The surface this binder covered, on the substrate-binding protein of a Pseudomonas LysR family transcriptional regulator, was built from helices, a short stretch of strand and a proline-bearing loop. Leucines, prolines and a phenylalanine offered nonpolar ground, with arginines and acidic residues among them.

The target sequence: MQLQGSIRLGATEQVPMAELSNLLGQFSRQHRQLDVRIVVEQSHVLRQALVDRELDLALHQDFIPRIEARDQLLWTEQVHWCARPGWQPAPDECVRLITFAPGCFYRQLAQERLSALSIRWQVVVECGSVEGVVSAIAAGLGIGLLSSDHLDKRVEVYRPFDQRMPLPEVANVLRFAEDSPEPRLQALQQLLIQALHRG

The starting design, a 78-residue minibinder: MSFIEKVNEKIKERVEEEAKKLGVPVKFPPLPKDDDDEGYASAKLEKDGYTYHVYLFYRRTKDGVDLKTSIKPVKNEN

Predicted starting complex, target first:
Amino acid sequence: MQLQGSIRLGATEQVPMAELSNLLGQFSRQHRQLDVRIVVEQSHVLRQALVDRELDLALHQDFIPRIEARDQLLWTEQVHWCARPGWQPAPDECVRLITFAPGCFYRQLAQERLSALSIRWQVVVECGSVEGVVSAIAAGLGIGLLSSDHLDKRVEVYRPFDQRMPLPEVANVLRFAEDSPEPRLQALQQLLIQALHRG
Amino acid sequence: MSFIEKVNEKIKERVEEEAKKLGVPVKFPPLPKDDDDEGYASAKLEKDGYTYHVYLFYRRTKDGVDLKTSIKPVKNEN
Repeated sequence: MQLQGSIRLGATEQVPMAELSNLLGQFSRQHRQLDVRIVVEQSHVLRQALVDRELDLALHQDFIPRIEARDQLLWTEQVHWCARPGWQPAPDECVRLITFAPGCFYRQLAQERLSALSIRWQVVVECGSVEGVVSAIAAGLGIGLLSSDHLDKRVEVYRPFDQRMPLPEVANVLRFAEDSPEPRLQALQQLLIQALHRG
Repeated sequence: MSFIEKVNEKIKERVEEEAKKLGVPVKFPPLPKDDDDEGYASAKLEKDGYTYHVYLFYRRTKDGVDLKTSIKPVKNEN
């Protein structure tokens, strides 16, 4: 009853959506006078939407050196090459790459690493969601990059590539459009920190 | 000068700087060719049984190019 108004939240497609959705459900039940709207986009789109004041806050992902003082760090993740358990490369050694949509930095990172080692590759699946990428890897259609939070029983670190092609860490952060966020935004921030912050 | 040409110039400068800090020969990475607003490159510098992976993250800004780096030393297994 105490907090009211609207919140425009952006979230990267890289976050665990089931967990986020559950938190937002809890938040909405606790604050029935608040209208929370969510968009899911690539992190670079979210950062621009904050500049354009189309969002109030965003949960976005970036490489650690690009994190700014205004960002609230929630957690970091290691990026890994991933394959289904028991994956074996094709005899012709052309990598069947499973990747996110154009503009995603995971896609750029995969392609750069393969090109740097002169490893041939072909994009065989392009999907805009983590679950789609995980499902394609689990089905044995190829290999791809995932952050450590998305590893499960269906996909594992593909050690031959992970050891040869070390990958950077990424950070999941909250960013506000304004430097002094209003109490309703601070309330959502505190819930997200409490639920998602981890070392 | 085009955006990607500015990116490539900054990448070379940063790799030269890091090689000088380590006291090793410069090895430039494959330079990006796509005209994306942001991207990634990496270089390898070798010293004393380690490979130093120099990660370079570029982004278009109003005034040109923002380039950030991080360095990850990895012990060679050979």

All structures and binding effects here were computed, and none was measured in a laboratory. The binder met the target mainly through three strands, and each variant was compared with the best sequence so far, the working design.

The first edit was R59Q, in the second strand. Arg59 formed a salt bridge with target Asp62 but lay near the like charges of Arg47 and Arg66. The predicted outcome was essentially unchanged affinity, and the edit was not kept. Glutamine still leaned on target Arg66, and binder Lys72 gained a hydrogen bond to target Gln78. Lost attraction and relieved repulsion may have cancelled.

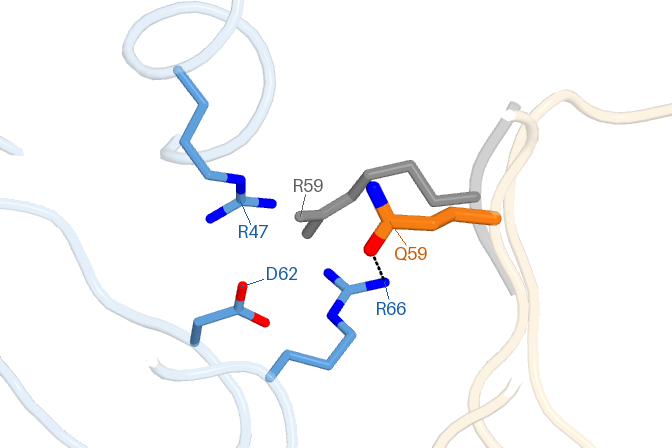
R59Q beside target Arg47, Asp62 and Arg66, with the old side chain gray, the new one orange and target residues blue. Dashes in these pictures mark polar contacts in a single prediction; the text goes by what most predictions agree on, which may be fewer bonds.

Next came Y40H+K68I. Tyr40, in the first strand, rested on target Leu109 and Glu112, and Lys68, in the third, on Pro65 and Arg66. Once both edits were introduced, the binder was predicted to be far weaker, and they were dropped. It could not be placed reliably on the target, and this variant alone could not say which edit was responsible.

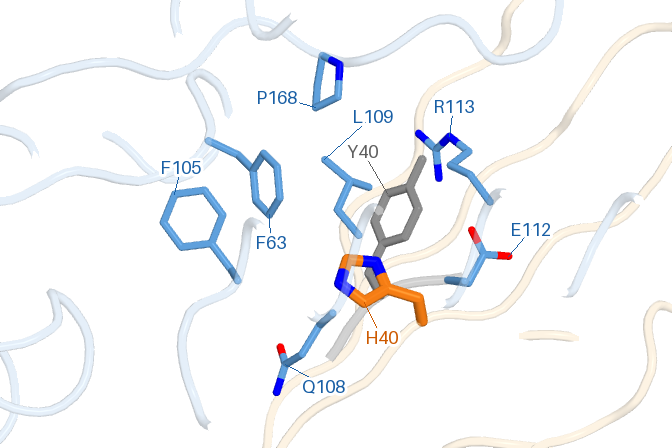
Y40H among target Phe63, Leu109, Glu112 and Arg113.

Y55F removed a second-strand hydroxyl. Tyr55 hydrogen-bonded to the backbone of target Pro166 and lay against Leu167 and Pro168. For this variant, the modelled interface bound better, and it became the working design. Phenylalanine packed against all three loop residues, although binder Pro30 lost touch with target Ala116. This nonpolar loop apparently suited a plain ring better than a hydroxyl that had to shed water.

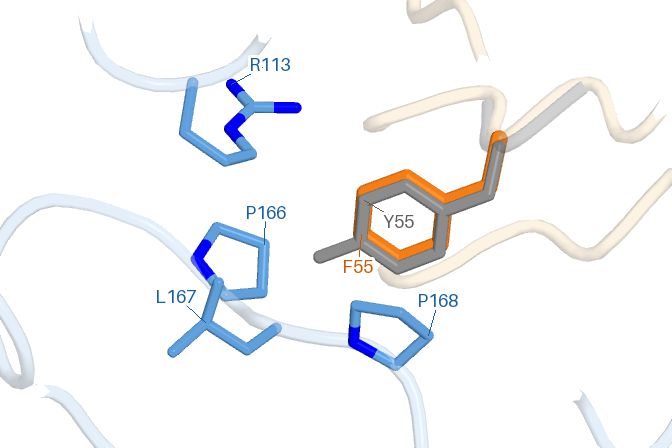
Y55F with target Arg113, Pro166, Leu167 and Pro168.

G39H added a side chain in the first strand, where glycine only grazed target Gln108. Predicted target engagement was reduced, so glycine stayed. Histidine did pack against Gln108, so the contacts did not explain the loss; perhaps the backbone needed glycine's flexibility.

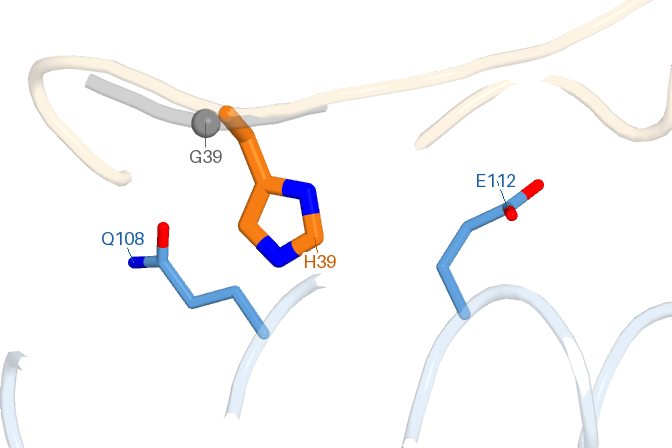
G39H near target Gln108 and Glu112.

R59W replaced the arginine that paired with target Asp62 and leaned on Arg66. The sequence containing it was predicted to bind more loosely and was set aside. Tryptophan kept the Arg66 contact without the salt bridge, while binder Glu38 switched from target Arg47 to Arg66, and binder Lys68 lost Arg66. Since glutamine had given up the same bridge harmlessly, the bulky ring's disturbance of its neighbours seemed the likelier cause.

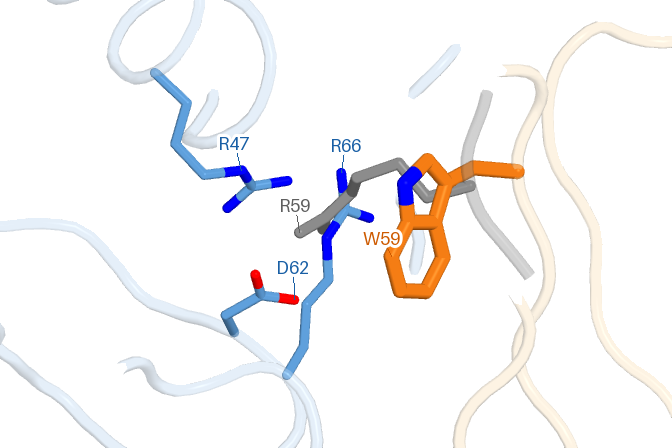
R59W beside target Arg47, Asp62 and Arg66.

E38D shortened a first-strand residue that made a salt bridge with target Arg47 and a backbone hydrogen bond to Gln108. The edit had a neutral influence on computed binding and was not carried forward. Aspartate scarcely reached either partner, suggesting that those polar contacts contributed little overall.

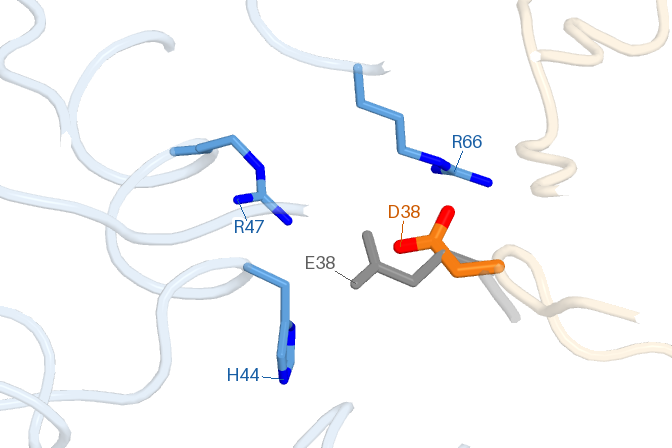
E38D with target His44, Arg47 and Arg66.

K68I was then made alone, replacing the lysine that lay across target Pro65 and Arg66. The prediction was a large loss of affinity, and lysine stayed. No dependable bound arrangement emerged, so this edit was enough to account for the earlier paired result. A short, branched side chain may have been a poor substitute for lysine's reach and charge.

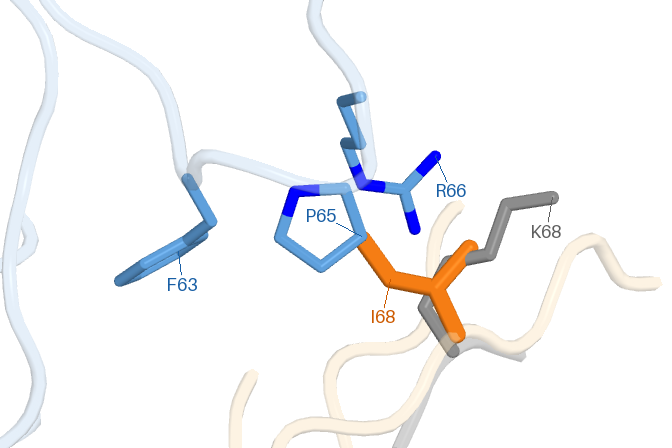
K68I near target Phe63, Pro65 and Arg66.

Y40F took the hydroxyl from a ring that now contacted target Leu109, Glu112 and Arg113. Once it was introduced, the design became a tighter binder in the prediction, and the edit joined the working design. Phenylalanine kept the same partners, though binder Ser42 lost a hydrogen bond to target Glu112. The hydroxyl had probably been costly to bury near Leu109.

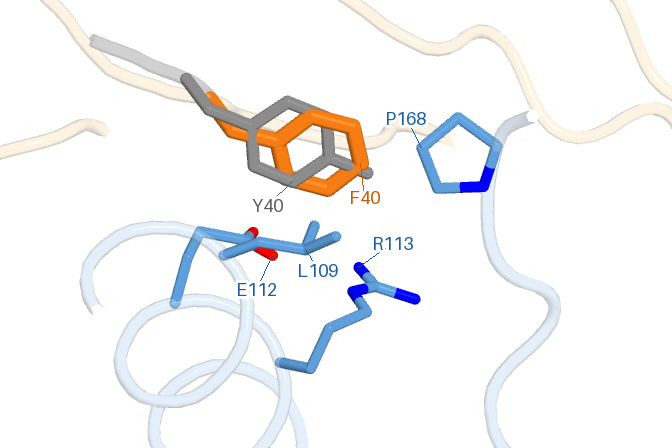
Y40F among target Leu109, Glu112, Arg113 and Pro168.

A41N changed the next residue along, an alanine that only brushed target Glu112. For this variant, the modelled interface bound no differently, and alanine remained. Asparagine made equally little contact, presumably because this side chain pointed away from the target.

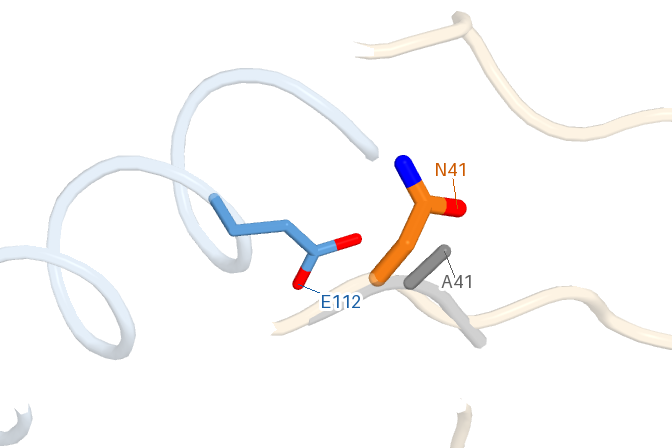
A41N near target Glu112.

Y58E put an acid in the second strand, where Tyr58 had no consistent target contact in the working design. Predicted engagement fell sharply, and the edit was discarded. The binder had no trustworthy placement, leaving no contacts to interpret. Tyrosine may have supported the binder's own fold, holding its neighbours Phe57 and Arg59 in position.

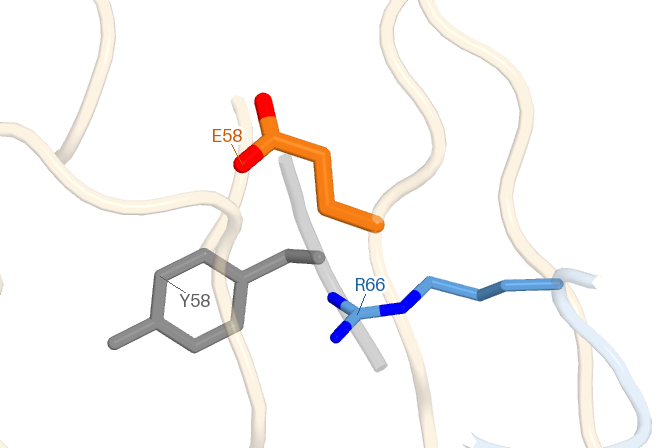
Y58E near target Arg66.

S42Y enlarged a first-strand serine that, at this stage, lightly touched target Glu112 and Arg113. The sequence containing it was expected to bind more loosely, so serine was retained. Tyrosine reached target Arg113 and Pro166, and binder Ser70 settled against Pro65. Despite the added contact, the ring may have crowded the strand's approach to the target helix.

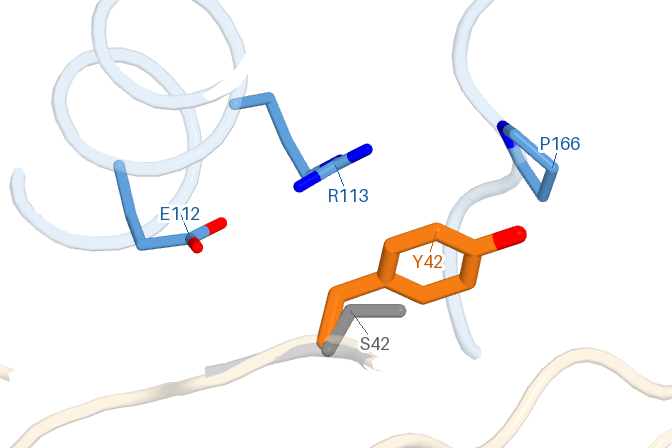
S42Y with target Glu112, Arg113 and Pro166.

S70E lengthened a third-strand serine that just skimmed target Pro65. This edit favored predicted binding and entered the working design. Glutamate packed against Pro65, binder Ser42 regained its hydrogen bond to target Glu112, and binder Arg59 met target Arg47, while binder Phe40 left target Arg113. Greater reach, or negative charge near an arginine-rich surface, could have helped, although no new salt bridge appeared.

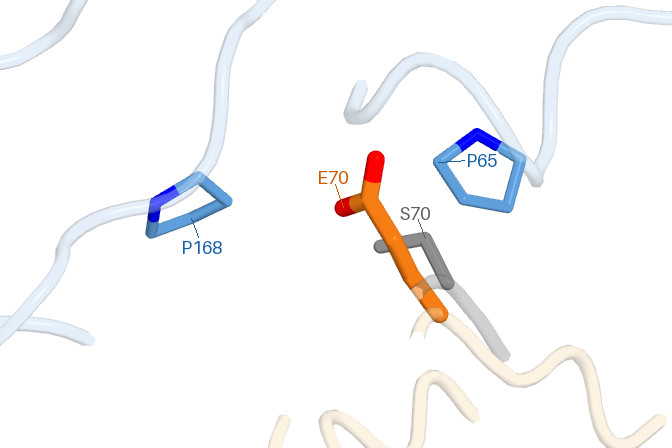
S70E beside target Pro65 and Pro168.

F40I+K44E altered two first-strand positions. Phe40 sat against target Leu109 and Glu112, while Lys44 hardly reached Ala116 and Leu117. The predicted outcome was about the same affinity, and neither edit was kept. Isoleucine contacted target Phe63, Gln108 and Leu109, and glutamate stayed peripheral. Binder Phe55 gained target Arg113, while binder Phe57 lost Arg66. The edits could each have been neutral or could have offset one another.

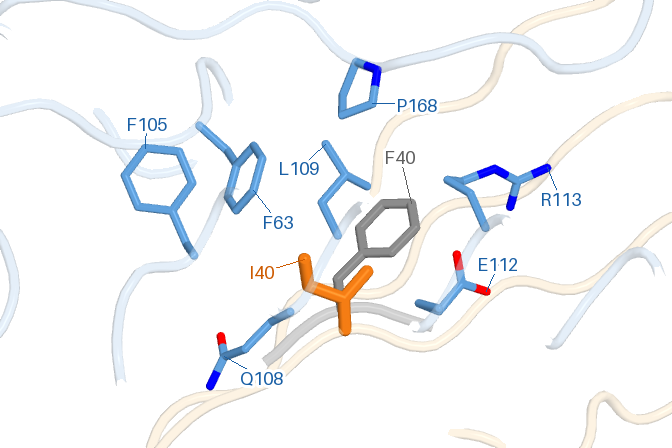
F40I among target Phe63, Gln108, Leu109 and Glu112.

H53W+K72Q spanned the second and third strands. His53 touched target Pro166, and Lys72 hydrogen-bonded to the backbone of target Leu167. With both introduced, the binder was predicted to hold more tightly, and this became the working design. Tryptophan stretched from target Pro166 to Arg113, Ala116 and Leu117, whereas glutamine only grazed the loop. Binder Phe40 gained target Phe63 and Pro168, and the backbone of binder Gly39 bonded to Arg66, though binder Glu70 left Pro65. A broad ring linking loop and helix was a plausible explanation, but neither edit was tested alone.

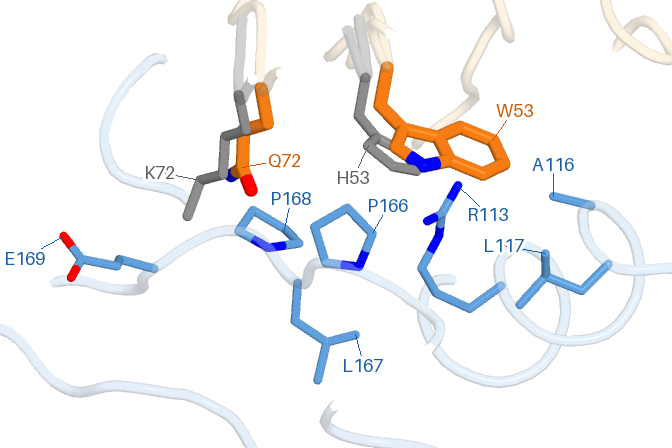
H53W+K72Q with target Arg113, Ala116, Leu117, Pro166, Leu167 and Pro168.

A41Y placed a large ring where alanine made only glancing contact with target Glu112. For this variant, the computed interface bound about as well as before, and the edit was left out. Tyrosine also barely met Glu112, again consistent with a position facing away from the interface.

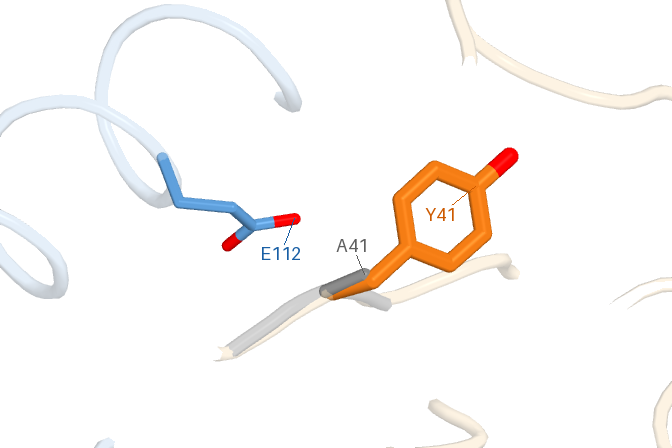
A41Y near target Glu112.

The best design overall carried Y40F+H53W+Y55F+S70E+K72Q. It was predicted to bind far better than the start, with a confidently modelled interface.

Its sequence: MSFIEKVNEKIKERVEEEAKKLGVPVKFPPLPKDDDDEGFASAKLEKDGYTYWVFLFYRRTKDGVDLKTEIQPVKNEN

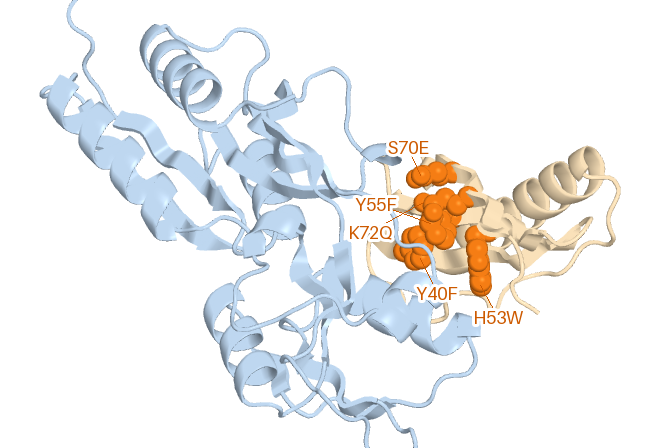
The whole final complex, with the target pale blue, the binder pale orange and side chains that differ from the start as orange spheres.

So what did this target want? The predictions favored an aromatic core on the binder: Phe40 against target Phe63 and Leu109, Phe55 on the loop from Pro166 to Pro168, and the unedited Phe57 over Phe63 and Pro65. Phenylalanine was preferred to tyrosine at both 40 and 55. Beside that core, they favored Trp53 together with Gln72, and glutamate over serine at 70.

They also favored keeping binder Gly39 and Ser42 small, where they hydrogen-bonded to the target, and keeping a flexible polar residue at 59. Binder position 41 was tolerant, and either acid served at 38. The changes to avoid, by these predictions, were bulky rings at 39, 42 and 59 and, above all, isoleucine in place of Lys68 or glutamate in place of Tyr58.